User: The target is a Streptomyces RidA family protein: MTAEVRKVVTGAPWEDQFGYSRAVRLPNGLVLVSGCTSVVGGQIAGGGPYEQAMNSFNVAFGALKQLDMGPEHVVRTRMYITHARDVDEVGRAHKELFDSVRPAASMIIVSGFVDPSLVVEVEVEAFRGDAA

The starting nanobody, numbered sequentially: QVQLVESGGGLVQVGGSLRLSCVVSGSSGFGGIIGWYRQAPGKRREMVADIYYNGDADYAGSVKGRFTISRDNAKKTSYLQMNNVKPEDTGVYYCRLESASSYWGQGTQVTVSS

This is the structural model for those sequences.
């Protein structure tokens, strides 16, 4: 049985510049998705914390889909936010997306992100242990 | 409770156009991925198109260039614009809201006549 690591590479400039992938899938069925932020039409898009969280998770879901995974396979989420007052809106987005599977989750306040219009970044880990 | 209702199906001539709508109601269940699927008699349900909250879309190869999916997040509605329809597009069209769980509509019939 061949043990291969599968990767998602989107062609974004930072992937090549800093040497990372959008996501990786290990042979055992574990998937790690790099941090995702709000993107609309291929561009960083601001908006409120709920909208940014949804856009960010949807970027992660696109990567999962390329690795034969979906939101139902998410077992871990991390939500990084810049303002404590945004916890409830980001939490509401998370509950809306994941209440049926309830992954292990963290909400962490950070000093900022590389683009100042961003107030949310997320990362996910997914697992699918089927023999296929 | 999330409900999805499709509309806009009907009879359409080969080469014609039809626009399907999917309205999502209930509590805030519209943040997931919206998909359109179809099922022809005797076949399994197949993906036609899906669209992410941010508007990015993917299409099945058989409909790419002919169908366009869109969503209006404020109206909690997705649209499937079907252009240049073919007989093989005949079937029941379902919308799906996918988060960690999936929600399906009851479907709307599309029949392409020659």
């Amino acid at each position: 049985m061949t043990a291969e690591v599968r990767k998602v590479v989107t062609g974004a400039p930072w992937e090549d510049q800093f040497g990372y992938s959008r996501a990786v899938r290990l042979p055992n069925g574990l998937v790690l998705v790099s941090g995702c932020t709000s993107v609309v039409g291929g561009q960083i898009a601001g908006g409120g914390p709920y909208e940014q969280a949804m856009n960010s998770f949807n970027v992660a879901f696109g990567a999962l889909k390329q690795l034969d995974m979906g939101p139902e396979h998410v077992v871990r989420t991390r939500m990084y936010i810049t303002h404590a007052r945004d916890v409830d809106e980001v939490g509401r987005a998370h509950k809306e997306l994941f209440d049926s599977v309830r992954p292990a989750a963290s909400m962490i306040i950070v000093s900022g992100f590389v683009d100042p219009s961003l107030v949310v970044e997320v990362e996910v880990e997914a697992f699918r242990g089927d023999a296929a | 409770q999330v409900q999805l209702v499709e509309s806009g199906g009907g009879l359409v001539q080969v080469g014609g156009s039809l626009r399907l709508s999917c309205v999502v109601s209930g509590s805030s269940g519209f943040g997931g991925i919206i998909g359109w699927y179809r099922q022809a008699p005797g076949k399994r349900r197949e993906m036609v198109a899906d669209i992410y909250y941010n508007g990015d879309a993917d299409y099945a190869g058989s409909v790419k260039g002919r169908f366009t999916i869109s969503r209006d997040n404020a109206k909690k509605t997705s649209y499937l614009q079907m252009n240049n329809v073919k007989p093989e597009d005949t079937g029941v069209y379902y919308c799906r809201l996918e988060s960690a769980s999936s929600y399906w509509g009851q479907g709307t019939q599309v029949t392409v006549s020659s």

All structures and outcomes here are computed, not measured.

Evaluate G32A/Y52H/Y53H. Binder Gly32 in CDR1 grazes the target; in CDR2, Tyr52 rests on target Asn58, Phe61 and Gly62, and Tyr53 on Met54 and Asn58.

Advisor: It probably falls far below its parent, the starting design. No reliable pose emerges. Histidines may cover this helix poorly, though the replacements cannot be separated.

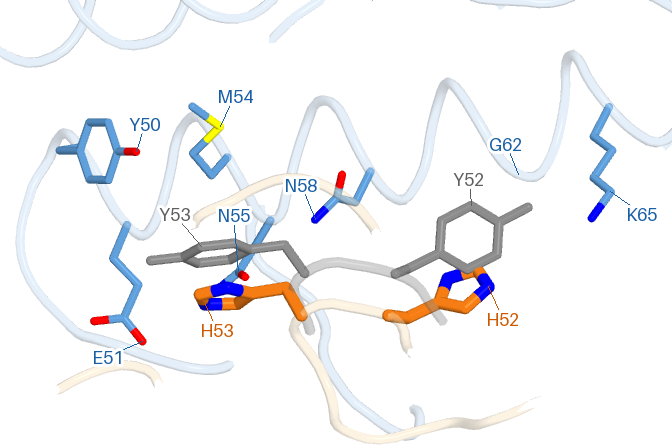
Y52H/Y53H near target Met54 and Asn58, with old side chains gray, new ones orange and target residues blue. Dashes in these pictures mark polar contacts in a single prediction; the description keeps to bonds found in a majority of the models.

User: Does G29N/I33F/S99F/A100Y strengthen binding? In CDR1, Gly29's backbone hydrogen-bonds to target Glu96 and Ile33 meets Phe61. In CDR3, Ser99 touches target Leu97, and Ala100 meets Phe98 and Val101.

Advisor: No, predicted binding gets much weaker. The pose is uncertain, but enlarging all four residues plausibly crowds the interface.

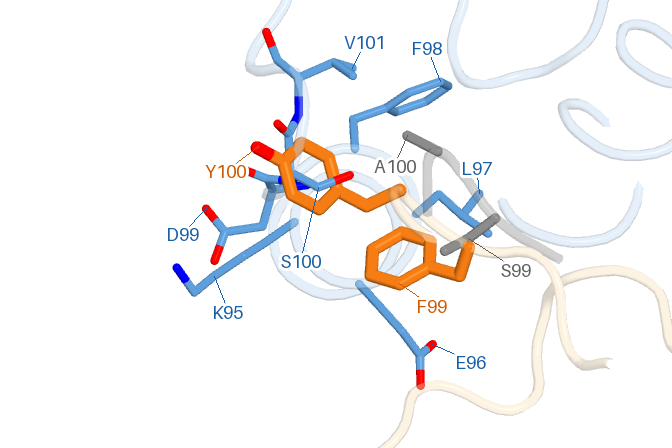
S99F/A100Y overlaid on the parent's pose, near target Leu97 and Phe98.

User: Can I order S28I/G31A/D56T/A100G without losing binding? Binder Ser28 brushes target Glu96, and Asp56 brushes Gly41. The Gly31 and Ala100 backbones hydrogen-bond to target Asn58 and Leu97, respectively.

Advisor: No, predicted binding drops sharply, with no dependable pose. Losing Ala100's methyl group could cost packing and loosen CDR3.

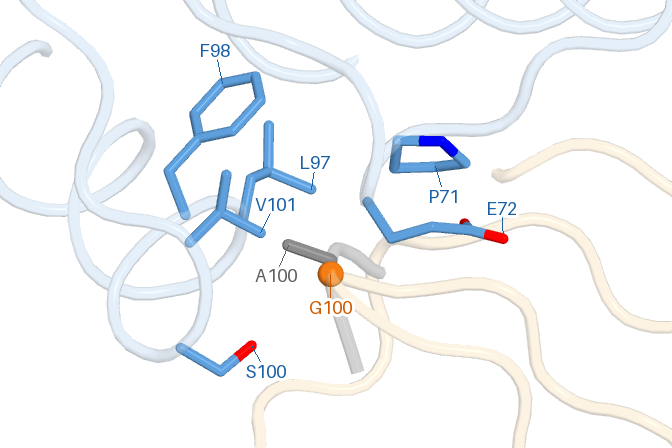
A100G beside target Leu97, Phe98 and Val101.

User: Is F30Y/Y52L/D56Y harmful or helpful? Binder Phe30 and Asp56 skim target Glu96 and Gly41, while Tyr52 lies against the target's Asn58 helix.

Advisor: Very harmful, by prediction. The new contacts are unresolved, but leucine may be a poor substitute for Tyr52's flat ring.

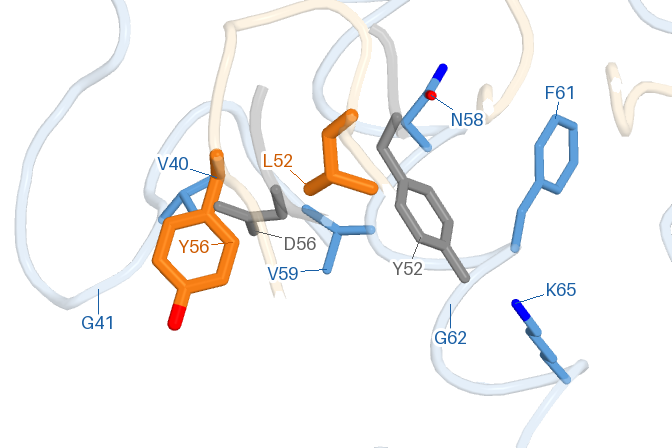
Y52L/D56Y near target Val40, Gly41 and Asn58.

User: Evaluate S99W alone. Binder Ser99 sits against target Leu97.

Advisor: It is expected to underperform the parent badly. No convincing complex forms, perhaps because the rigid indole cannot fit there.

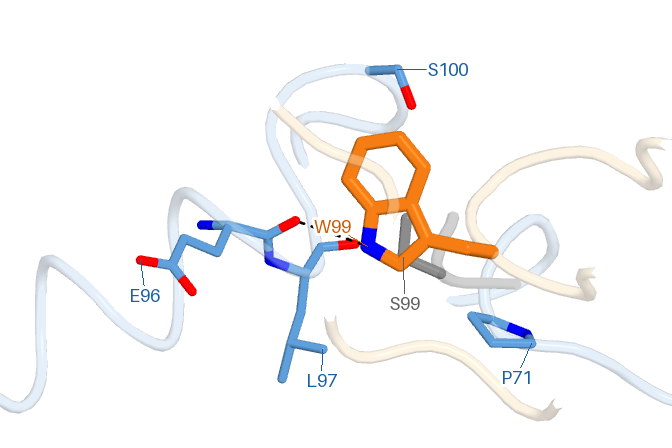
S99W beside target Glu96 and Leu97.

User: Does G31P/Y53N/D56I tighten the hold? The binder's Gly31 and Tyr53 backbones hydrogen-bond to target Asn58, and Asp56 just reaches Gly41.

Advisor: No, modelled binding is far weaker and the placement unclear. Proline may distort CDR1, and asparagine lacks tyrosine's broad packing surface.

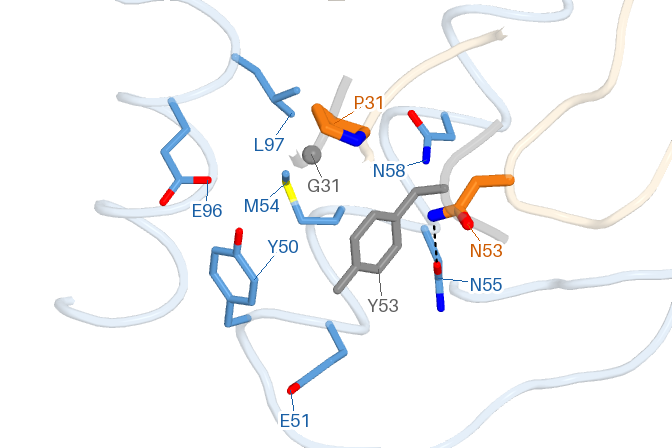
G31P/Y53N near target Met54, Asn58 and Leu97.

User: Is G31R/I33V/S99H/A100I safe to order? Binder Gly31 and Ile33 contact target Asn58 and Phe61; Ser99 and Ala100 both meet target Leu97.

Advisor: No, expect a large loss of binding, with no trustworthy pose. Binder positions 31 and 100 may lack room for bulk.

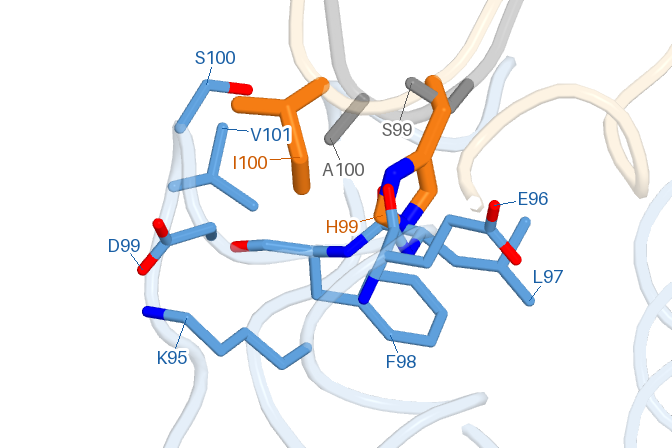
S99H/A100I superimposed on the parent's pose, near target Leu97 and Val101.

User: Does G32Y/N54Y/D58E/S99L help or harm? Binder Gly32 grazes target Leu97, which Ser99 also touches. Binder Asn54 hydrogen-bonds to target Val39's backbone, and Asp58 forms a salt bridge with target Lys65.

Advisor: The prediction is severe harm, leaving the pose unsettled. Either new tyrosine could clash, but this trial isolates neither.

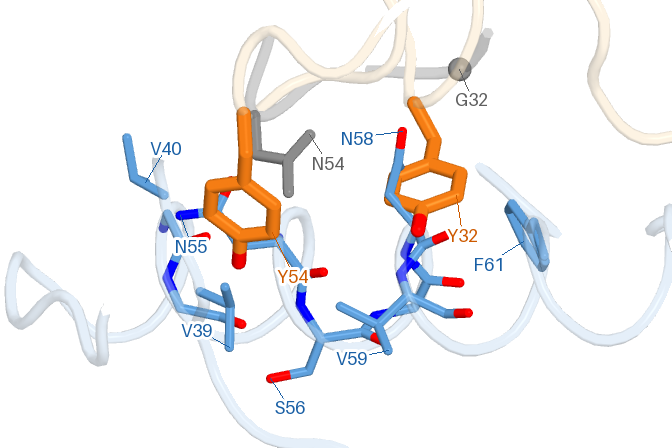
G32Y/N54Y placed on the parent's pose, near target Val40 and Asn58.

User: Evaluate D58E/A100S/S101R. Binder Asp58 pairs with target Lys65, Ala100 nestles against target Phe98 and Val101, and Ser101's backbone hydrogen-bonds to target Ser100.

Advisor: It probably outperforms the parent, and takes its place. Binder Glu58 keeps the salt bridge, while Arg101 only brushes target Ser100. The binder's new Ser100 retains alanine's packing and backbone bond to target Leu97, and adds a side-chain hydrogen bond to that backbone. A compact hydroxyl may suit this spot, although the three replacements share the credit.

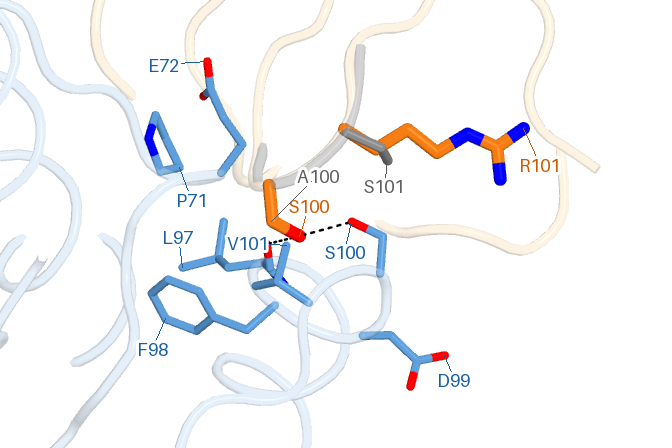
A100S/S101R beside target Leu97, Phe98 and Ser100.

User: Does S102T strengthen binding? Ser102, in CDR3, has no consistent target contact.

Advisor: No, computed binding weakens greatly, and no clear pose remains. The contacts do not explain this.

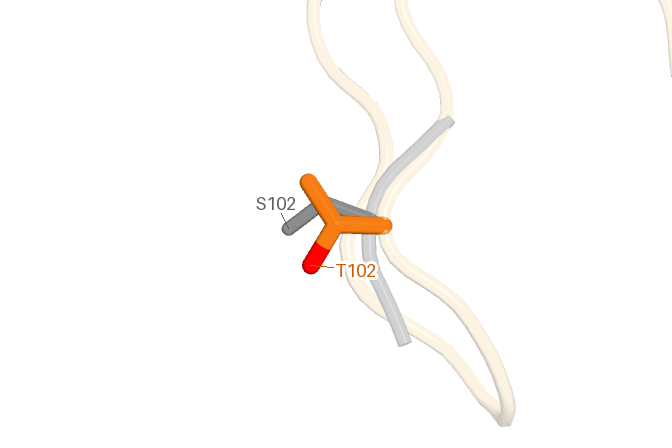
S102T overlaid on the parent's pose, with no target residue close enough to draw.

User: Can I safely order G31V/Y52L/Y53R? Binder Gly31 and Tyr52 contact target Asn58; Tyr53 now spans target Glu51, Met54, Asn55 and Asn58.

Advisor: No, binding is predicted to fall steeply. The geometry is uncertain, but losing both rings may outweigh any attraction between arginine and Glu51.

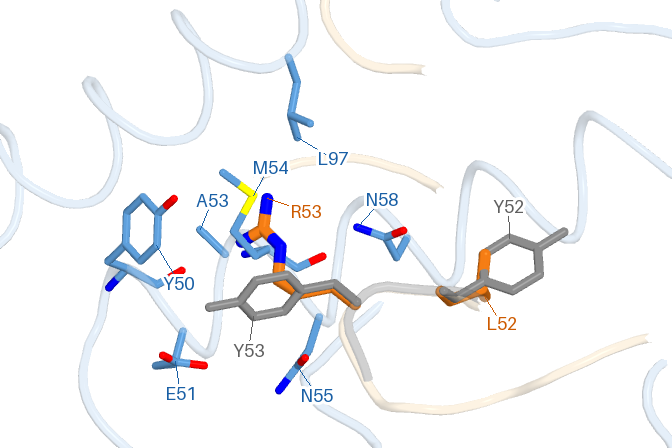
Y52L/Y53R set on the parent's pose, near target Glu51, Met54 and Asn58.

User: Is S99W helpful or harmful in this parent? Binder Ser99 still touches target Leu97.

Advisor: Again very harmful in the prediction, with no credible pose. The neighboring replacements apparently make no room for tryptophan.

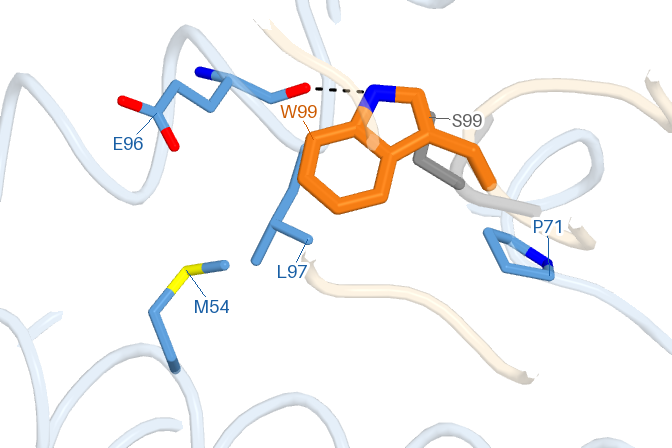
S99W near target Pro71, Glu96 and Leu97.

User: Evaluate N54S/E98L/S99R/S102T. Binder Asn54 contacts target Val39, Val40 and Asn55; Glu98 touches target Pro71 near Glu72; Ser99 meets target Leu97; Ser102 has no lasting partner.

Advisor: It probably beats the parent, and all four replacements carry forward. Binder Leu98 keeps the Pro71 contact without facing Glu72 with a like charge, and Arg99 lies along Leu97 while forming a salt bridge with target Glu96. Better charge matching may explain the gain. Binder Ser54 gives up the Val39 bond but still touches Val40, and its backbone bonds to Asn55. Thr102, damaging alone, remains out of contact. Elsewhere, binder Gly31 loses its bond to target Asn58, and Ile33 slips off Phe61.

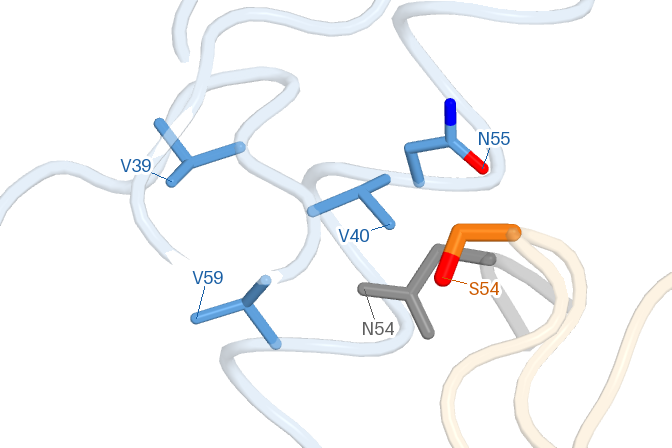
N54S beside target Val39, Val40 and Asn55.

User: Does G31W improve the grip? Binder Gly31's backbone now hydrogen-bonds to target Glu96.

Advisor: No, predicted binding is much weaker, without a well-defined pose. CDR1 may need glycine's small size or flexibility here.

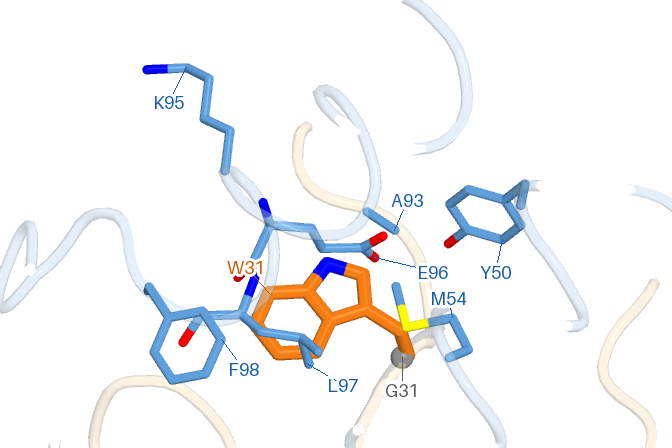
G31W superimposed on the parent's pose, near target Glu96 and Leu97.

User: Can I order G31S/G32P/I33A/L98I and keep binding? Binder Gly31 bonds to target Glu96, Gly32 and Ile33 skim target Asn58, and Leu98 meets Pro71.

Advisor: No, a large drop is expected, and the new contacts are unknown. Replacing both glycines may reshape CDR1.

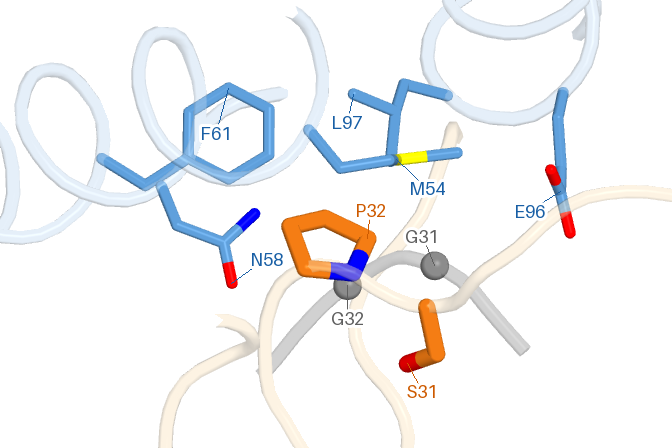
G31S/G32P overlaid on the parent's pose, near target Asn58 and Glu96.

User: Is D56Y alone harmful or helpful? Asp56, in CDR2, only grazes target Val40.

Advisor: Helpful, by prediction, so it is kept. Tyr56 lies against target Val40 and Gly41, probably covering this loop better than a short, charged side chain can. Binder Tyr52 trades target Gly62 for Val40, and Ile33 gains packing against target Asn58. The earlier loss with F30Y/Y52L/D56Y may therefore reflect the other replacements or the different parent.

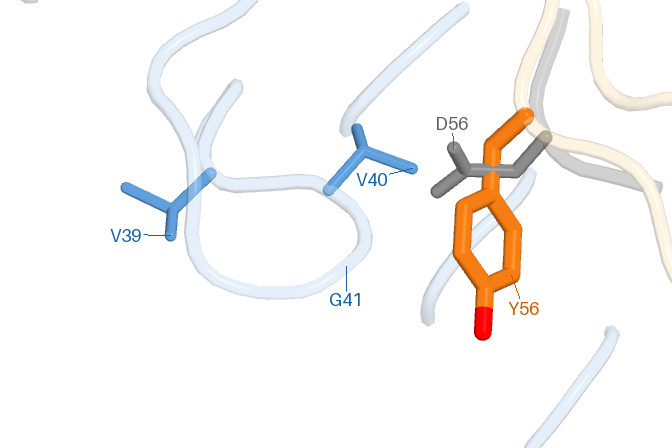
D56Y beside target Val39, Val40 and Gly41.

User: Which design is best overall, and what does this target want?

Advisor: The best carries N54S/D56Y/D58E/E98L/S99R/A100S/S101R/S102T and is predicted to far surpass the start, with a confidently modelled interface: QVQLVESGGGLVQVGGSLRLSCVVSGSSGFGGIIGWYRQAPGKRREMVADIYYSGYAEYAGSVKGRFTISRDNAKKTSYLQMNNVKPEDTGVYYCRLLRSRTYWGQGTQVTVSS

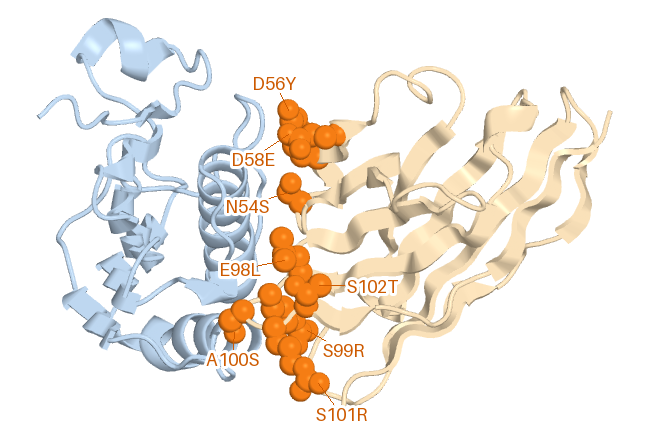
The final complex, with the target pale blue, the binder pale orange and changed side chains as orange spheres.

The predictions favor an aromatic CDR2: Tyr52 and Tyr53 along the target helix from Glu51 to Val59, and Tyr56 on the Val40 loop, the only gain traced to a single replacement. Small Ser54 fits alongside, and acidic Asp50 pairs with target Lys65.

In CDR3, they favor nonpolar Leu98 against target Pro71, flexible Arg99 along Leu97, and a small hydrogen-bonding residue at binder position 100, reaching target Leu97, Phe98 and Val101. These preferences come from grouped replacements, and the salt bridges of binder Glu58 and Arg99 are not among the final model's main contacts.

They argue against tryptophan at binder positions 31 and 99. Less certainly, since other replacements came along, they disfavor removing Gly31 or Gly32, losing the Tyr52 or Tyr53 rings, and adding bulk at position 100.